Notebook: a 70-residue minibinder against Stage 0 sporulation protein A homolog

The target was the Stage 0 sporulation protein A homolog from Eubacteriales, possibly one domain of it. Both the structures and the binding changes came from computation, with a model scoring predicted interfaces; nothing was measured.

Target sequence: MIYQIGICDDENSTCSELESIIMDYFKIAGLNVQLNVWNCAEDFMRDIPAKVDVDILFLDIEMPDYNGIYVGEYIRNDINNDNMHIIYVSSKTNYAMELFKIHPYDFIIKPIDKEKVIKNVSKLLELDEQDNRFFVYEYNRIKNKIHYGDIVYFESDRKHIKIICSDGTEKMFVGKLKELIDKLPFSYAMAAQSFVINIRHVKICKKNSCIMDNGTCINIGRKYKDAFNIKMIEYNKHGGNG

Starting binder sequence: MKPSEKMTVLEYYREFPWEFNFLEKLLENIPSDEEAREFVEEFFEYYFPDIDEEIKEELTEIFLERRRKR

Predicted starting complex, target first:
Amino acid sequence: MIYQIGICDDENSTCSELESIIMDYFKIAGLNVQLNVWNCAEDFMRDIPAKVDVDILFLDIEMPDYNGIYVGEYIRNDINNDNMHIIYVSSKTNYAMELFKIHPYDFIIKPIDKEKVIKNVSKLLELDEQDNRFFVYEYNRIKNKIHYGDIVYFESDRKHIKIICSDGTEKMFVGKLKELIDKLPFSYAMAAQSFVINIRHVKICKKNSCIMDNGTCINIGRKYKDAFNIKMIEYNKHGGNG
Amino acid sequence: MKPSEKMTVLEYYREFPWEFNFLEKLLENIPSDEEAREFVEEFFEYYFPDIDEEIKEELTEIFLERRRKR
């Protein structure tokens, strides 16, 4: 597994400092990283649509060509990438009002705090590690496995549970949702008697329903609402975006 | 962040508190309570310009208390 981390900052000293912290962290953790550095917004925006996949981006706000707010809007609106985790870096907080619509993971005020950089990276890697674990099930005496990150939701259908996958496929096994939920990672929540959803795949959360990123609308039962909201809070605290 | 015309900003916060996570993360970067208060008030003026002043004050205190506990 090679993690893709980007740095987009016009200050070479900031780029070097971040690069050193990140490379040292991955070396100590025994993990592989590919680190890409852009010293201007234009080069970053040219590269990203077709050539480079970035999981975590450290993004400076104060750049002379295009500011980081513009770059963030480009990522979210022009290339429609809601999965990239954006960590803004700035010497000032007064830019922050325009950032809320970009849904960044975090904001780091300069000078760079090594511990905050490590905390952000480690929490995001923890989420990725959970998504890469396998849900293992048996159907017709055949053992199967699916990455937890690839499951949009589970749906009860009489004595069977359907697994709705992000690639559009459906799988099934014999089971009960109440027994299943206790074995699932924290990103999974009961939404209704017949639905357990993966919060990673929630696109829009409304008062009494969620729209999943595959387009399915799932109603949140009144009985399940309080526990569901606790799970949403927990997931978002770990750096997931609901 | 768009509460409905029938939902106050306070009701919106109570229903979708995770929508304010980034605000709380920004507040962690602000060293003084006075500056943090000014930032929260600016946030509400920017995103919720029609907010009732009593609700704005109540929410501001909620976010400042949560900041102090972190």

In the predicted complex, the binder laid two helices on the target. On helix 1, binder F22 sat among target L99, F100, P104, D106 and F107, binder L26 met A96, F100 and F107, and binder K25 hydrogen-bonded to the backbone of target Y105. Nearer the start of that helix, binder P17 and W18 faced the target helix holding N229, M232, I233 and N236. On helix 2, binder F39, F43, Y46 and Y47 gathered around target M97. Each design below changed the parent sequence, meaning the best design so far.

1. The first mutation was P17S, near the start of helix 1, where the binder's proline touched target I233. The calculation favored it, with a plain predicted gain, and S17 was carried into the parent sequence. The new serine hydrogen-bonded to target N236, which may be the reason, since proline's side chain has no polar group to offer. The whole pose also shifted: binder W18 now reached target F100, H103 and P104, while binder E15 lost its salt bridge (a pairing of opposite charges) with target K225.

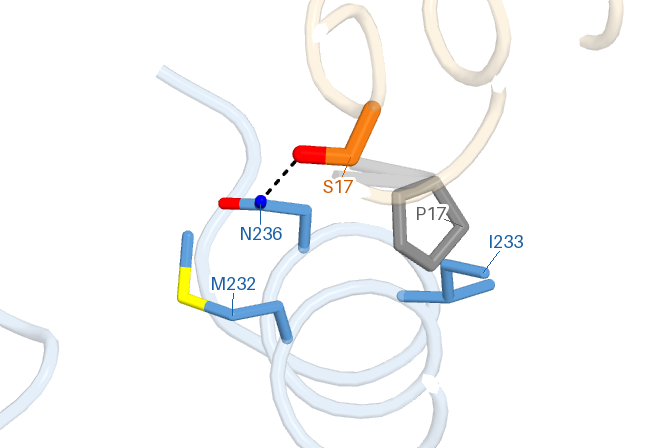
P17S, with the old binder laid onto the new pose: old side chain gray, new one orange, and target M232, I233 and N236 blue. Each close-up shows one of several predicted models, with close polar atoms joined by dashes; some don't hold up in repeat predictions, and the text doesn't count them.

2. The next design carried L23Y. Binder L23, midway along helix 1, rested against target F100. A large predicted loss followed, and the parent sequence stayed as it was. The model did not place Y23 with confidence, so there were no new contacts to read. Tyrosine is bulkier than leucine and carries a hydroxyl, and the likely problem was fitting it into the same space.

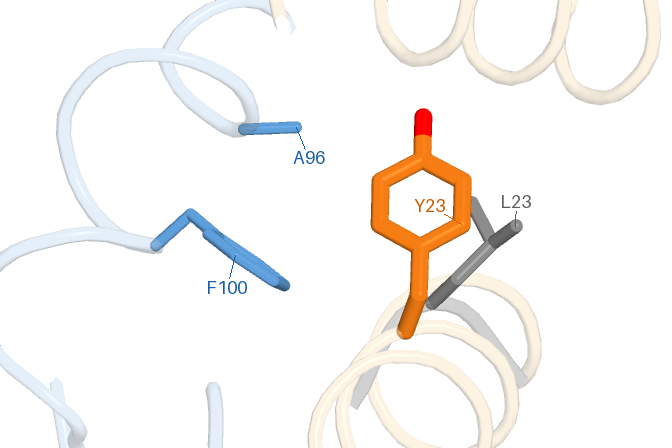
L23Y beside target A96 and F100.

3. L26E came next. Binder L26, one helical turn beyond L23, touched target A96, F100 and F107, all nonpolar. The mutation was strongly disfavored by the calculation and was dropped. No reliable position emerged for E26. A negative charge probably pays a high price among such neighbors.

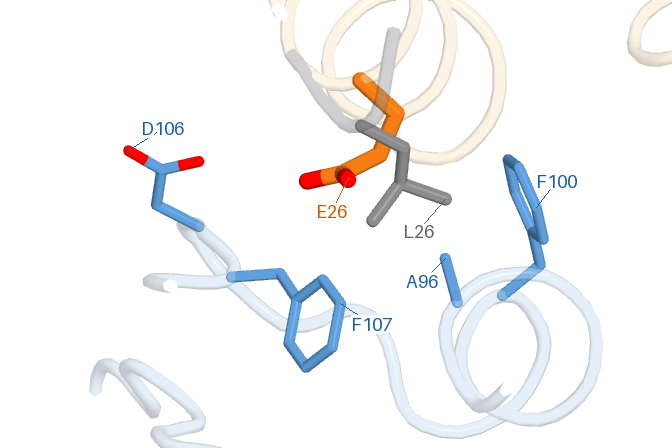
L26E with target A96, F100, D106 and F107.

4. The same binder position was then given the opposite charge, L26K, again replacing a leucine that met target A96, F100 and F107. The predicted loss was large here too, and L26 remained. K26 had no dependable placement either. With both signs of charge failing, the inference is that this spot resists charge itself.

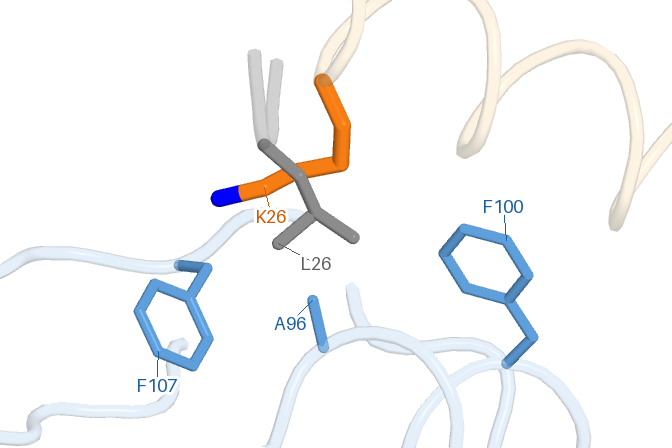
L26K with target A96, F100 and F107.

5. Two mutations were made together, W18S on helix 1 and F39V on helix 2. Binder W18 touched target F100, H103 and P104, and binder F39 touched target A96 and M97. This pair fell far behind the parent sequence, which did not change. Neither new side chain was confidently positioned. Both replacements are smaller, so lost packing is a fair guess for the pair, but the design cannot say which mutation did the harm.

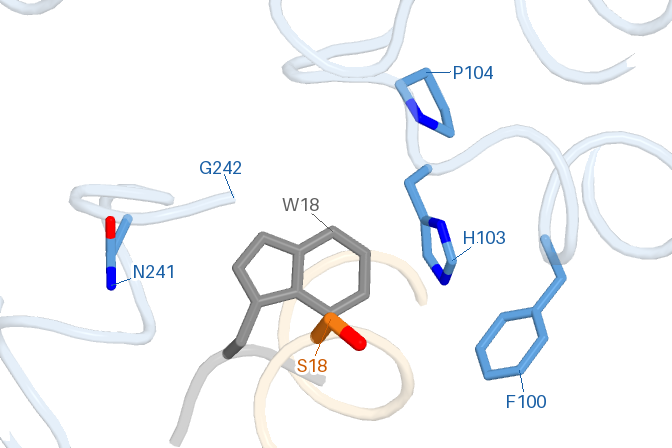
W18S, one of the two mutations, with target F100, H103, P104, N241 and G242.

6. Binder position 23 was revisited with L23A, which trimmed the leucine against target F100 to a small methyl group. The calculation saw essentially no difference, and the parent sequence kept L23. A23 still touched F100, which may be why so little changed. Elsewhere, binder I30 gained target T93, while binder F22 lost F107 and binder Y47 lost M97.

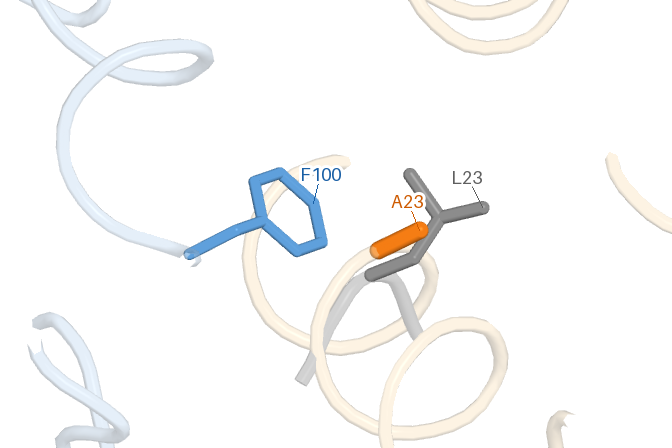
L23A beside target F100.

7. In F22R, an arginine replaced the helix 1 phenylalanine that sat among target L99, F100, P104, D106 and F107. The result was a large predicted loss, and F22 was retained. R22 could not be placed with confidence. Although D106 offers a negative charge nearby, the other neighbors are nonpolar, and a long charged chain is probably a poor stand-in for an aromatic ring there.

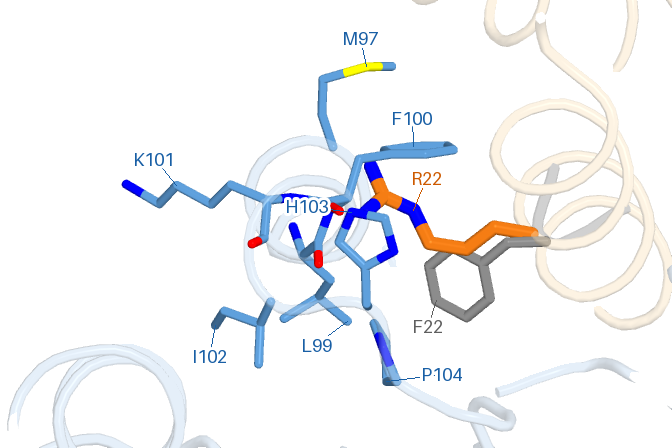
F22R laid onto the earlier design's pose, with target M97, L99, F100, K101, I102, H103 and P104.

8. K25Y altered a polar contact on helix 1. The side chain of binder K25 hydrogen-bonded to the backbone of target Y105 and lay against target D106. Tyrosine was heavily disfavored, so the lysine stayed. The model gave no trustworthy position for Y25. A likely cause is the loss of a positive charge beside the negatively charged D106.

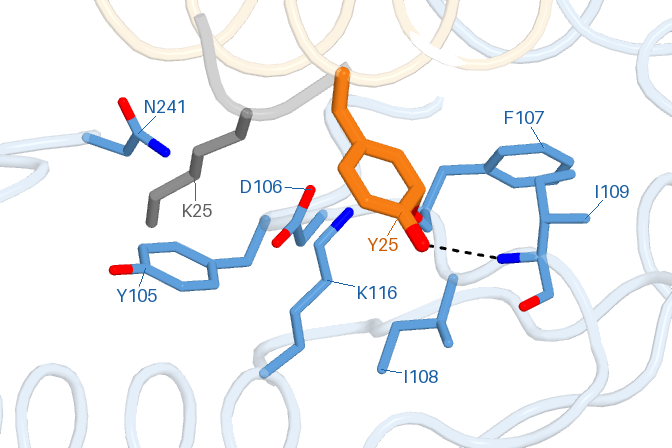
K25Y with target Y105, D106, F107, I108, I109, K116 and N241.

9. On helix 2, the mutation was Y46R. Binder Y46 had touched target M97 in the starting design, but in the parent sequence it held no steady contact. This design showed a plain predicted gain, and R46 joined S17 in the parent sequence. The arginine formed a salt bridge with target E98 and also lay against M97. Opposite charges meeting at E98 probably account for the improvement. Farther off, binder L10 reached target I233, and W18 hydrogen-bonded to the backbone of target P104.

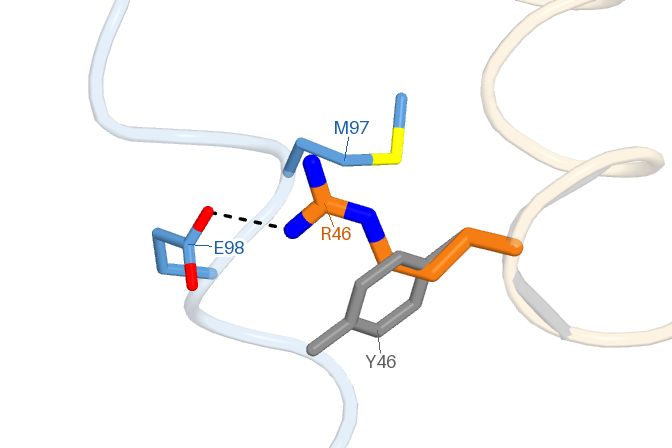
Y46R, with the old binder laid onto the new pose, beside target M97 and E98.

10. F22I returned to the phenylalanine surrounded by target L99, F100, P104, D106 and F107, this time keeping the side chain nonpolar. The predicted loss was again large, and F22 stayed. I22 had no confident placement. Since isoleucine is greasy but has no ring, oily character alone seems not to be enough; the size and flatness of phenylalanine probably matter.

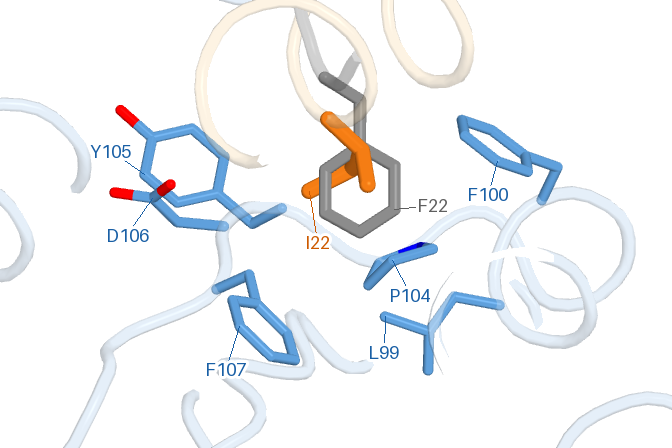
F22I with target L99, F100, P104, Y105, D106 and F107.

11. K25N replaced the lysine that bonded to the backbone of target Y105 and lay against D106. The calculation disfavored it, by a clear margin though less drastically than K25Y, and K25 was kept. N25 did hydrogen-bond to target D106, but the link to Y105 was gone. Asparagine is shorter and uncharged, which plausibly explains the loss. There was rearrangement elsewhere as well: binder E19 gained a hydrogen bond to target H103, while W18 lost F100.

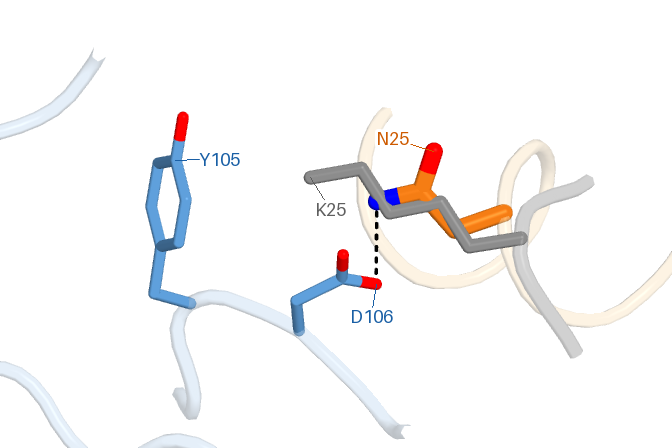
K25N with target Y105 and D106.

12. Another pair followed: W18F on helix 1 and F43R on helix 2. Binder W18 touched target F100, H103 and P104 and hydrogen-bonded to the backbone of P104; binder F43 touched target M97 and F100. The two together brought a large predicted loss, and neither was carried forward. Both new side chains lacked a confident position. Placing a charge against M97 and F100 is one plausible fault, but the mutations were never separated, so the blame cannot be assigned.

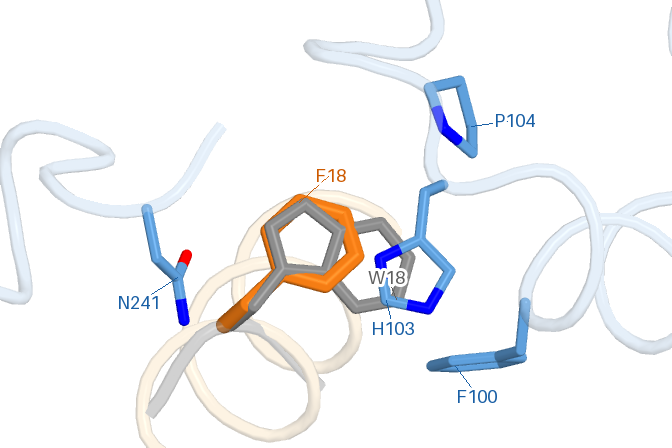
W18F, one of the two mutations, laid onto the earlier design's pose, with target F100, H103, P104 and N241.

13. R14A and W18R were made together on helix 1. Binder R14 lay against target C205 and M232, and W18 had the contacts just described. The pair was favored, a plain predicted gain, and both entered the parent sequence. A14 now touched target N229, M232 and I233, and R18 touched H103 and N241. A small nonpolar alanine suits M232 and I233, which may have helped. Yet R18 gave up the tryptophan's contacts with F100 and P104, so the contacts do not fully explain the gain, nor do they show how the two mutations share it.

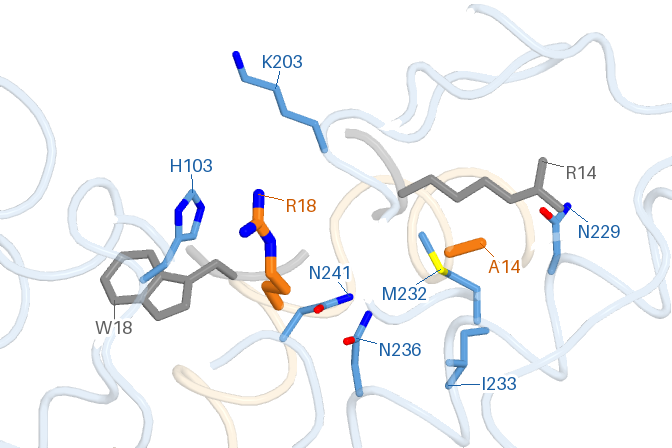
R14A and W18R with target H103, K203, N229, M232, I233, N236 and N241.

14. The next pair was Y13L and K25R, both on helix 1. Binder Y13 touched target I233; K25 held the backbone of Y105 and lay against D106. The outcome was level with the parent sequence, which was left alone. L13 still met I233. R25 kept the hydrogen bond to the backbone of Y105 and formed a salt bridge with D106. Both replacements preserved the character of the originals, greasy at 13 and positive at 25, which probably explains the tie, though offsetting effects cannot be excluded.

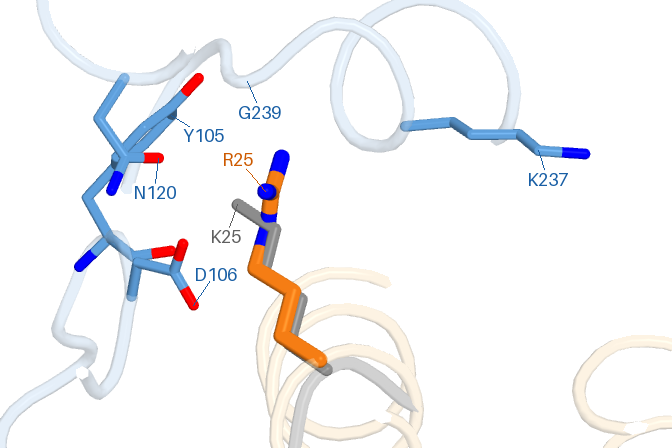
K25R, one of the two mutations, with target Y105, D106, N120, K237 and G239.

15. K6P changed the loop before helix 1, where the backbone of binder K6, not its side chain, hydrogen-bonded to target K207. No real predicted change resulted, and K6 stayed. P6 made the same backbone bond, a likely reason that swapping the side chain mattered little. The neighboring binder E5 also picked up contacts with target K207 and N208.

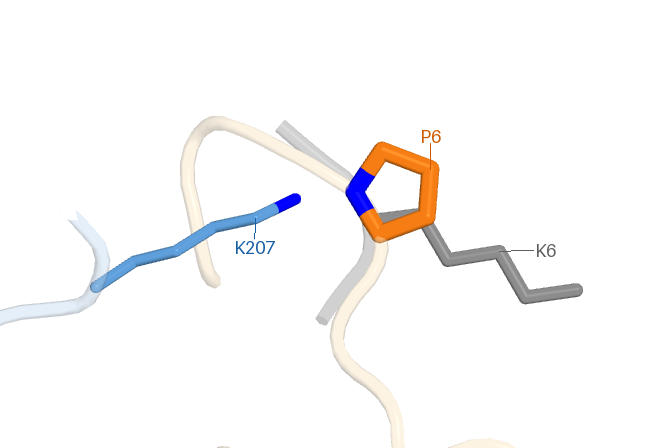
K6P beside target K207.

The best design was therefore the one carrying P17S, Y46R, R14A and W18R, with a large predicted gain over the start.

Final binder sequence: MKPSEKMTVLEYYAEFSREFNFLEKLLENIPSDEEAREFVEEFFERYFPDIDEEIKEELTEIFLERRRKR

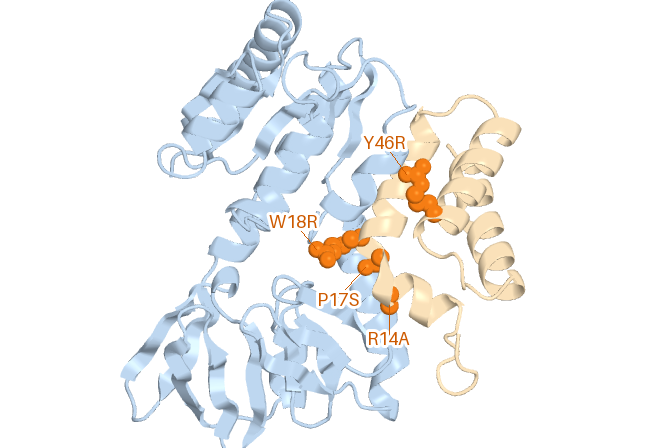
The whole final complex, with the target pale blue, the binder pale orange, and the side chains that differ from the start shown as orange spheres.

For this target, the predictions favor a nonpolar core on helix 1 of the binder. Position 22 calls for phenylalanine, as both arginine and isoleucine failed badly among L99, F100, P104, D106 and F107. Position 26 should stay uncharged; leucine served well against A96, F100 and F107. Position 23 tolerates leucine or alanine against F100, but not tyrosine.

Around that core, charge helps where the target offers a partner. Position 25 wants a long, positive side chain near Y105 and D106: lysine worked, arginine looked equivalent within a pair, and asparagine and tyrosine lost. Arginine at 46 suits E98, and serine at 17 suits N236. Alanine at 14 and arginine at 18 are favored together, with their separate shares unknown. F39 and F43, near M97, are best left alone, though their replacements were tried only alongside changes at W18. At position 6 the backbone makes the contact, so the side chain has some freedom. One untested concern remains: binder R66 lies close to target K237, and two positive charges there may repel.